# Substitutions in a minibinder against the Pseudomonas replicative DNA helicase

The target is the replicative DNA helicase of Pseudomonas.

Target sequence: MSLLDLAPPHSVEAEQGVIGGLMLDNSAWDLIADMLSAEDFFRRDHRLIYQAIEKLVVRSSPIDVVTVFECLDDPDEVGGVGYLAELAKNTPSVANISTYASIVRERSHLRRLVMLGQGRKKMFHRRTQRGA

Starting binder sequence: SREEARRRYRRERAILAEYAEKKVENEARTDPEFAGMSREEKAAYRRRQVERIVSRLMARYLRELQ

Backbone model:
């Protein structure tokens, strides 16, 4: 069994806690913005939601379930307003958002290490233009 | 159909109402004015804030569906 057959490191609960917490308490952005980028999220739907949140912050708009819904190009790709509200409703505590963000960042870092350990030219095709 | 749209509306409103209740709880947690209220005052304050949030969210959501 190769590393390609294993699920990459991730935590769905931690990802949900970050984006759900941001829709409950906008001041939480200041706690976690330096820790994460959209690429740190394993699930594509969560990356899209985080990108919408980033856009709202740049515009100085409030972050809530409906403003995020309005920001998405195709809300059905993320389960519509229903999933967005479910994320926020089911968030256990906004007080723990920094812990959730640390987990998301750690799993993202581990995924990068796994990709480097695979050691082949095919990884060059996924090189991003993010810089830094 | 109209019947499907009404069922969807009721479901989404219920979901947004649960979200609004959670959002009010978060806001109240750090509000010193709320902390000083009596039990009856806290209940009335929470009802007012939940209603305010639900009304605003539904108005925006309905505009987006247009």

All structures here are computed models, and the effects on binding are estimates that no experiment has tested.

## Trial 1: Y61F

Y61F, in the binder's third helix, is predicted to weaken binding severely relative to the starting design. Y61 lies against target V66, F69 and V81, whereas the variant cannot be placed reliably on the target. Phenylalanine keeps the ring and lacks only the hydroxyl, which has no modeled hydrogen bond to the target, so the contacts do not explain the loss. The starting design remains the template, the best design so far and the basis for the next substitution.

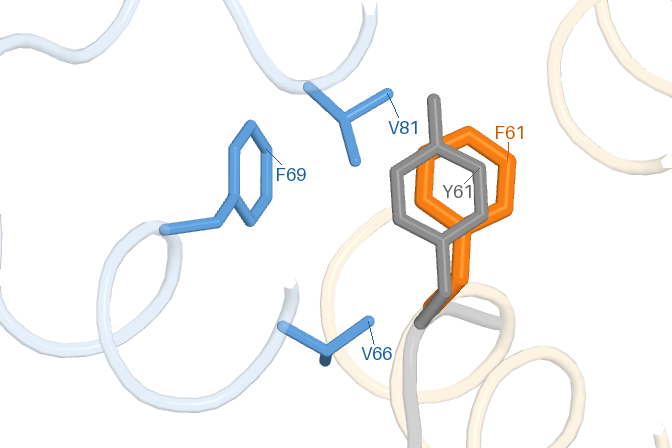
Y61F laid onto the earlier design's pose, with the old side chain in gray, the new one in orange and target V66, F69 and V81 in blue. These views use one predicted model apiece and draw its polar contacts as dashes; the description keeps to bonds found in a majority of the models.

## Trial 2: R60F

One position earlier, R60F is predicted to improve binding greatly. The arginine only grazes the target, but the phenylalanine settles against target V66, F69, E70 and V81. This patch is mostly nonpolar and probably suits an aromatic ring better than a charged group that is costly to bury.

Binder Y61 gives up its packing with target F69 and V81. On the binder's first helix, E12 gains a hydrogen bond to the backbone of target G82 and I15 reaches target E86 and K89, while Y19 loses its bond to the backbone of target M23. R60F enters the template.

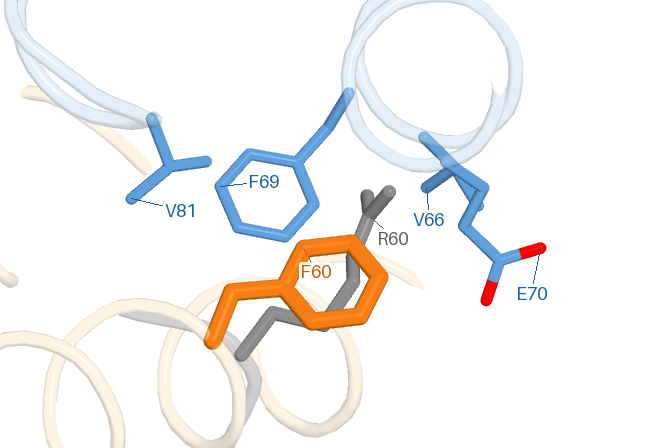
R60F with target V66, F69, E70 and V81, the old binder laid onto the new pose.

## Trial 3: E12Q/N26G

With E12Q/N26G, both in the first helix, predicted binding is much weaker. In the template, E12 and N26 hydrogen-bond to the backbone of target G82 and L24, respectively, and neither bond survives. Binder K23 also trades its bonds to the backbone of target M23 and L24 for a salt bridge with target D64. The lost bonds could account for the result, and glycine may loosen the helix, but the two substitutions cannot be judged separately.

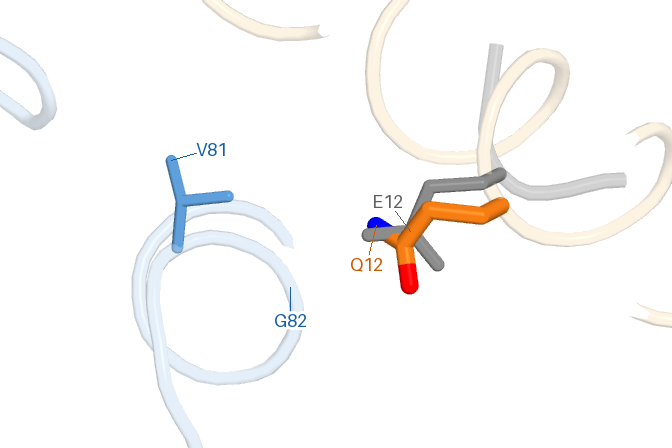
E12Q beside target V81 and G82.

## Trial 4: L57I/E64A

The third-helix pair L57I/E64A is predicted to be very damaging. L57 rests on target V65, V66 and V81; isoleucine, which branches closer to the backbone, exchanges V65 for F69. Alanine at 64 loses the glutamate's packing against target F69 and G80 and its hydrogen bond to the V81 backbone. Binder F60 also slips off target V66 and E70, suggesting that the helix seats differently, though either substitution could be responsible.

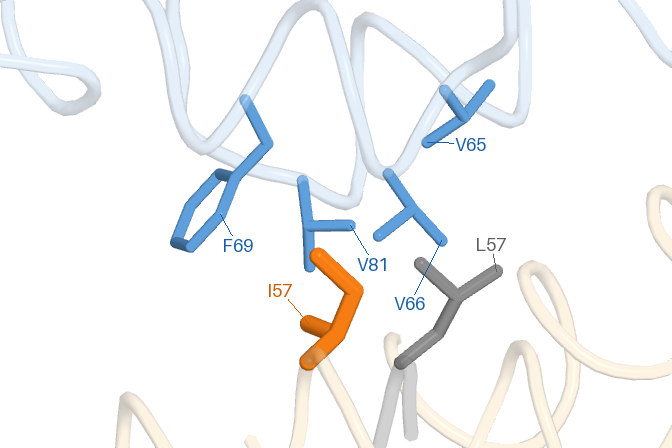
L57I among target V65, V66, F69 and V81.

## Trial 5: E18F/Y61W

The E18F/Y61W variant is expected to be a far weaker binder than the template. On the first helix, F18 still touches target K89 but cannot form the salt bridge that E18 makes with it. On the third, W61 lies against target V81, which Y61 now only brushes, and binder Y19 regains its bond to the target M23 backbone. Losing the charge pair may outweigh these gains, or the bulky indole may fit poorly.

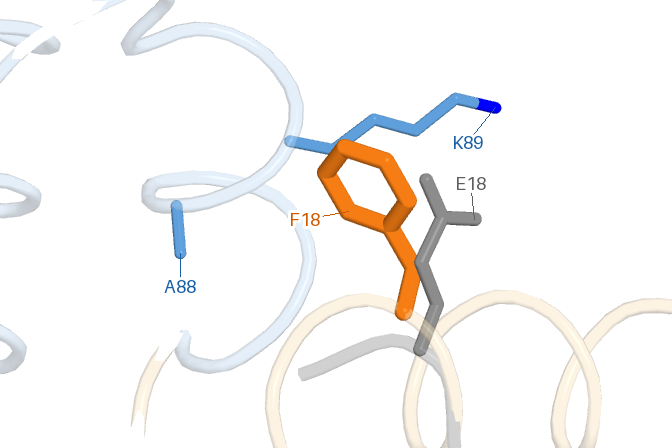
E18F next to target A88 and K89.

## Trial 6: I15L/R56P

I15L/R56P is predicted to impair binding sharply. In the first helix, I15 covers target A85, E86 and K89, while leucine keeps K89 and otherwise shifts to G82. In the third, proline removes both the packing of R56 against target V66 and its salt bridge with target E70. Proline lacks the amide hydrogen a helix needs, and a distortion here could explain why binder F60, a turn away, loses target V66 and E70. The leucine may contribute as well.

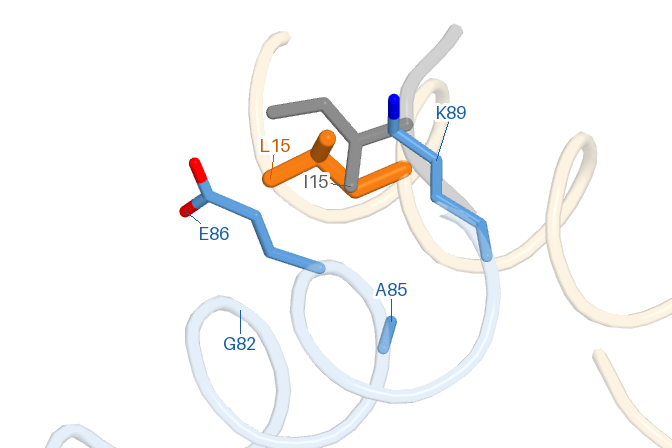
I15L with target G82, A85, E86 and K89.

## Trial 7: E12A/Y61A

Trimming two side chains with E12A/Y61A makes predicted binding much weaker. A12 cannot make the glutamate's hydrogen bond to the backbone of target G82, while position 61 stays in marginal contact with target V81. That bond is the only evident loss, so the contacts may not fully explain a drop this large. The template still carries R60F alone.

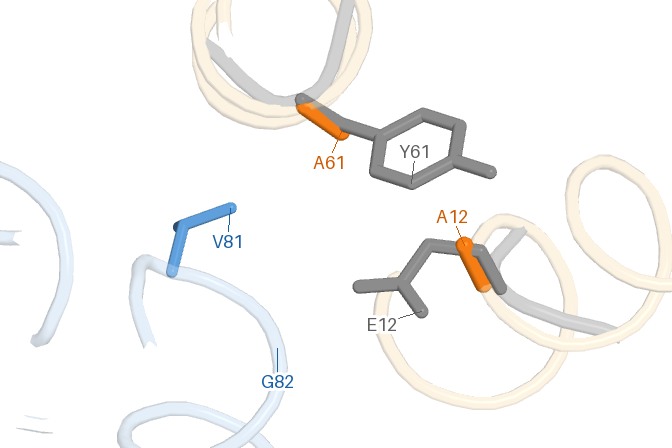
E12A and Y61A near target V81 and G82.

## Trial 8: R56I/A59G

R56I/A59G, in the third helix, is predicted to be advantageous. Isoleucine keeps the contact of R56 with target V66 and gives up the salt bridge to target E70, which therefore appears dispensable. A compact hydrocarbon side chain is plausibly a better partner for the valine. Position 59 has no lasting contact with the target as either alanine or glycine, although an indirect effect is possible. Both substitutions are carried forward.

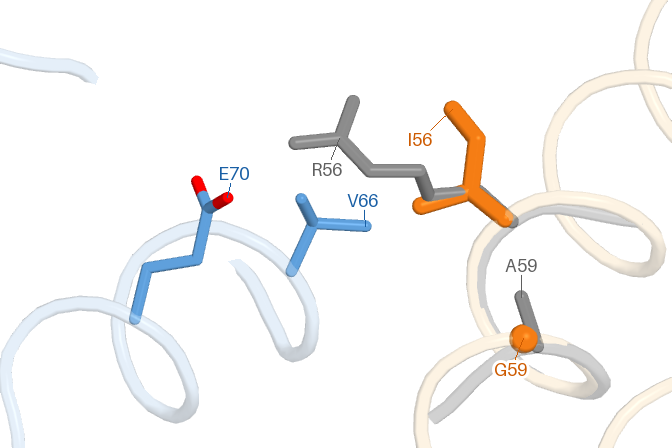
R56I and A59G with target V66 and E70.

## Trial 9: E12I

On the new template, E12I is predicted to weaken binding greatly. The isoleucine side chain cannot hydrogen-bond to the backbone of target G82 and hardly reaches that residue. Because this substitution comes alone, the loss belongs to position 12. Glutamine and alanine lose the same bond in their paired trials, which supports the inference that glutamate's polar contact helps hold this end of the first helix in these templates.

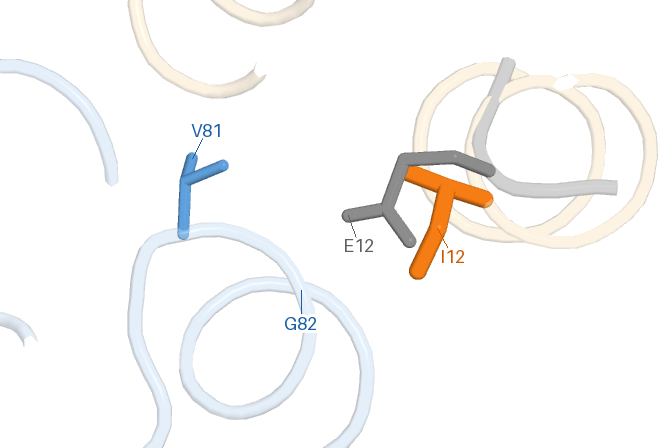
E12I alongside target V81 and G82.

## Trial 10: I15V/E64K

Predicted binding is far weaker with I15V/E64K. The smaller V15 retains the contacts of I15 with target A85, E86 and K89. K64 turns an unfavorable approach of like charges into a salt bridge with target D76, but abandons target F69, G80 and the V81 backbone. The new charge pair is not enough to carry the variant; the cost could lie in the redirected side chain at 64, thinner packing at 15, or both.

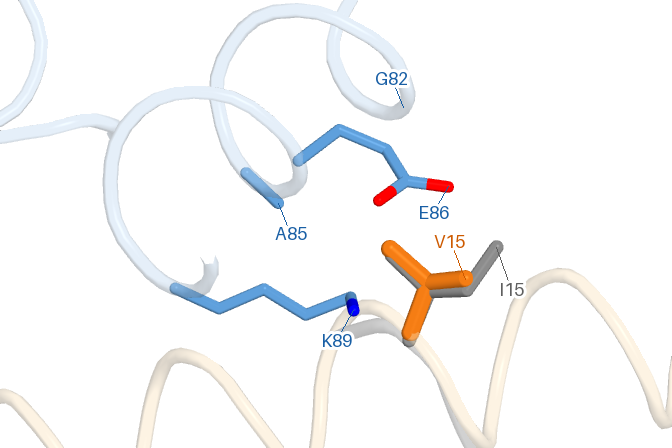
I15V facing target G82, A85, E86 and K89.

## Trial 11: I15L/L57V

I15L/L57V is predicted to be highly damaging. L15 again shifts toward target G82, this time keeping E86 and losing A85 and K89. Binder V57, like the earlier isoleucine, exchanges target V65 for F69. Nearby, binder I56 loses target V66, and F60 loses both V66 and V81, while binder R8 gains a salt bridge to target D76. Both substitutions conserve hydrophobicity, so side-chain shape probably matters at one or both sites.

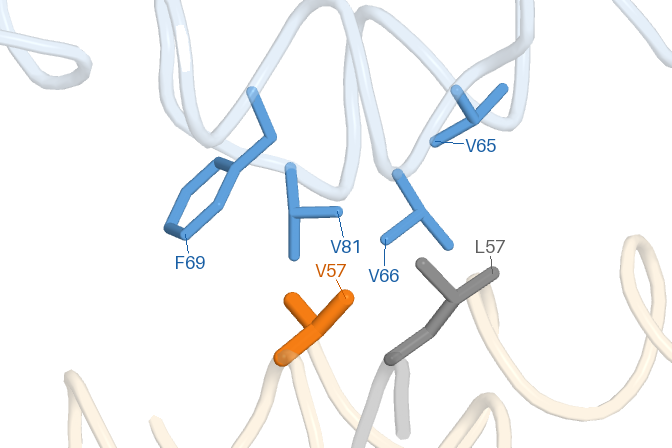
L57V among target V65, V66, F69 and V81.

## Trial 12: L16F/N26I

The first-helix pair L16F/N26I is predicted to strengthen binding. L16 touches only target V81, whereas the larger ring spans V81 and A85. I26 replaces the asparagine's hydrogen bond to the target L24 backbone with packing against target L24 and D25.

Elsewhere, binder E64 adds packing with target V81, but Y19 leaves target A85, K22 leaves target L24, and E12 loses its bond to target G82, so that bond is not needed in every setting. Broader nonpolar coverage probably compensates, though neither substitution can take the credit alone. Both join the template.

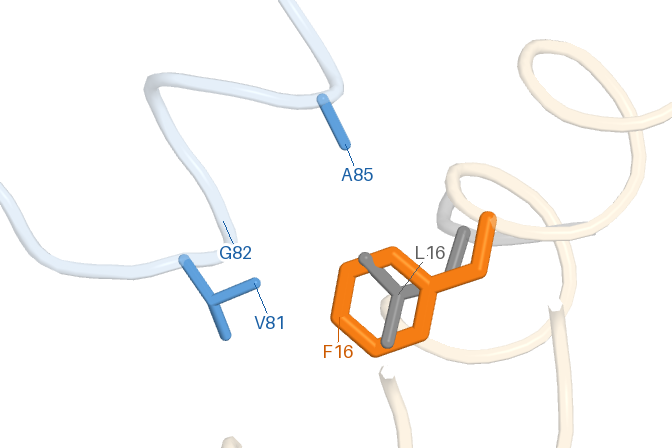
L16F beside target V81, G82 and A85.

## Trial 13: F60R/E64S

F60R/E64S is predicted to impair binding. The restored arginine touches target F69 and forms a salt bridge with target E70, but lacks the ring's contacts with V66 and V81. Serine at 64 makes no lasting contact with the target, and binder L57 also loses target V81. The direction agrees with trial 2, where phenylalanine seems the better match for this patch.

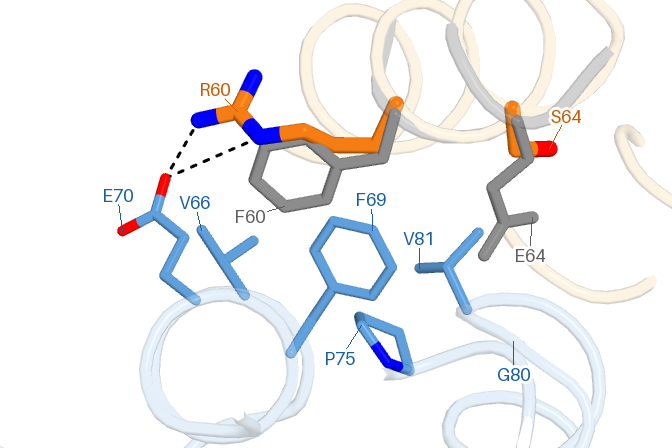
F60R and E64S with target V66, F69, E70, P75, G80 and V81.

## Trial 14: R10D/E64S

R10D/E64S is predicted to be tolerated, leaving binding about the same. Position 10, in the first helix, does not engage the target with either charge. S64 loses the packing against target F69, G80 and V81 and the bond to the V81 backbone, perhaps offset by relief of the repulsion from target D76; binder F16 also gains target G82. Unless R10D hides a cost, E64S is roughly neutral, which points to F60R as the main liability in trial 13. The template is unchanged.

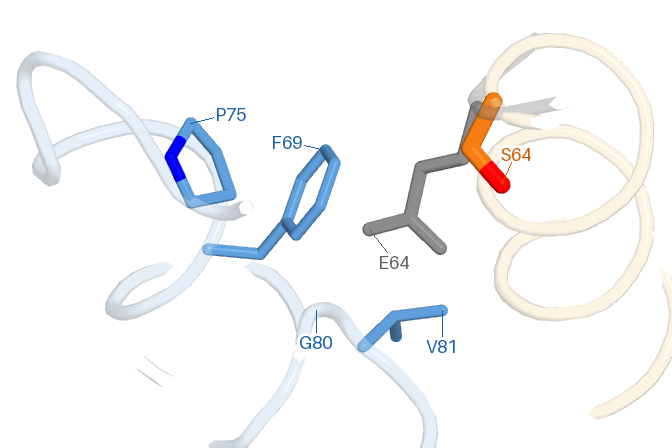
E64S near target F69, P75, G80 and V81.

## Trial 15: F16M/L57V

The F16M/L57V variant is expected to be a weaker binder. Methionine keeps target A85 but loses V81, and the shorter V57 only skims target V65, V66 and V81, where leucine sits snugly. Both substitutions thus withdraw packing from target V81, a plausible cause of the decline, even though binder K22 recovers its contact with target L24. Neither is kept.

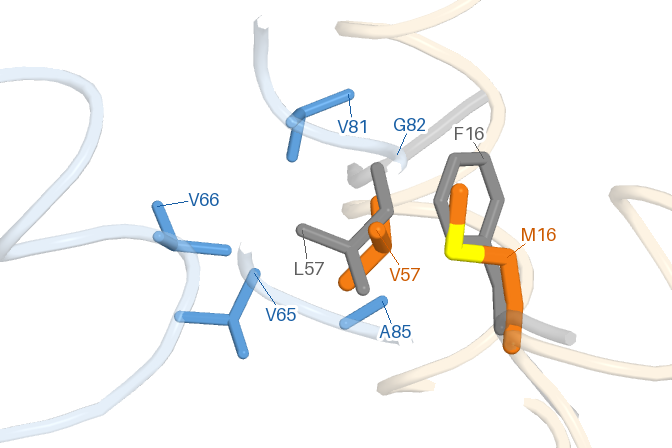
L57V and F16M with target V65, V66, V81, G82 and A85.

## Trial 16: Y19N/K23I

Y19N/K23I, on adjacent turns of the first helix, is predicted to weaken binding drastically. In the template, Y19 nestles against target L24, V65 and A88 and hydrogen-bonds to the V65 backbone. K23 lies along target L24 and bonds to the backbone of target M23, L24 and I63. The variant has no trustworthy placement, so its contacts cannot be read. Asparagine presumably cannot fill the ring's space and isoleucine has no amine to donate hydrogen bonds, but their separate costs are unknown.

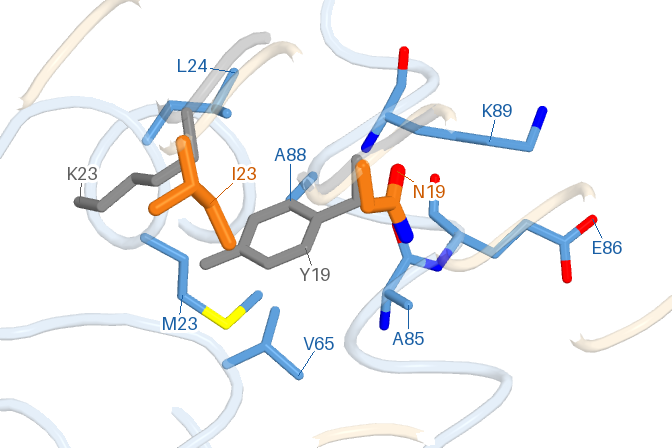
K23I and Y19N laid onto the earlier design's pose, with target M23, L24, V65, A85, E86, A88 and K89.

## The final design: L16F/N26I/R56I/A59G/R60F

The best design overall is the template from trial 12. It is expected to be a much stronger binder than the starting design, and its interface is modeled with confidence.

Final binder sequence: SREEARRRYRRERAIFAEYAEKKVEIEARTDPEFAGMSREEKAAYRRRQVERIVSILMGFYLRELQ

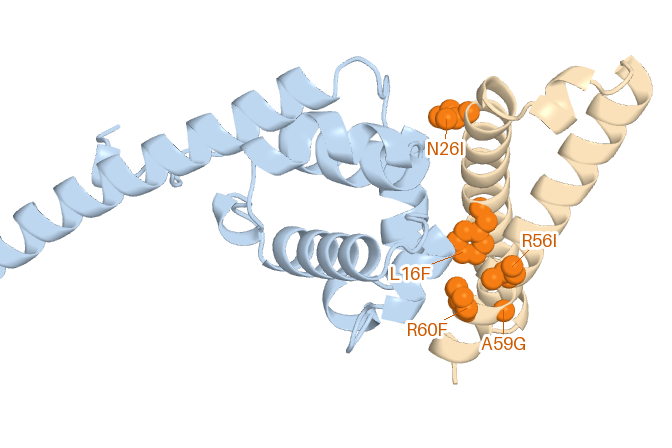
The whole final complex, with the target in pale blue, the binder in pale orange and the side chains that differ from the start as orange spheres.

## What this target wants from a binder

The predictions favor nonpolar coverage of target V65, V66, F69 and V81 by the binder's third helix. An aromatic ring at 60 has the clearest support, accompanied by leucine at 57 and isoleucine at 56. Binder E64 also touches this patch, but appears replaceable by serine.

On the first helix, the favored design has I15 against target A85 and K89, F16 across target V81 and A85, and I26 against target L24 and D25. Between them, binder Y19 and K23 combine packing with hydrogen bonds to the target backbone, while binder E18 and K22 meet target K89. Much of this evidence comes from paired substitutions. Binder E12 and Y61 are also worth keeping despite having no steady contact in the final interface, since replacing either alone in an earlier template greatly weakens predicted binding.

The models argue against proline within the third helix, β-branched residues at 57, and assuming that leucine or valine can stand in for I15. They also give little reason to trade packing for salt bridges: variants that gain one with target D64, E70 or D76 while losing other contacts are all predicted to bind more weakly.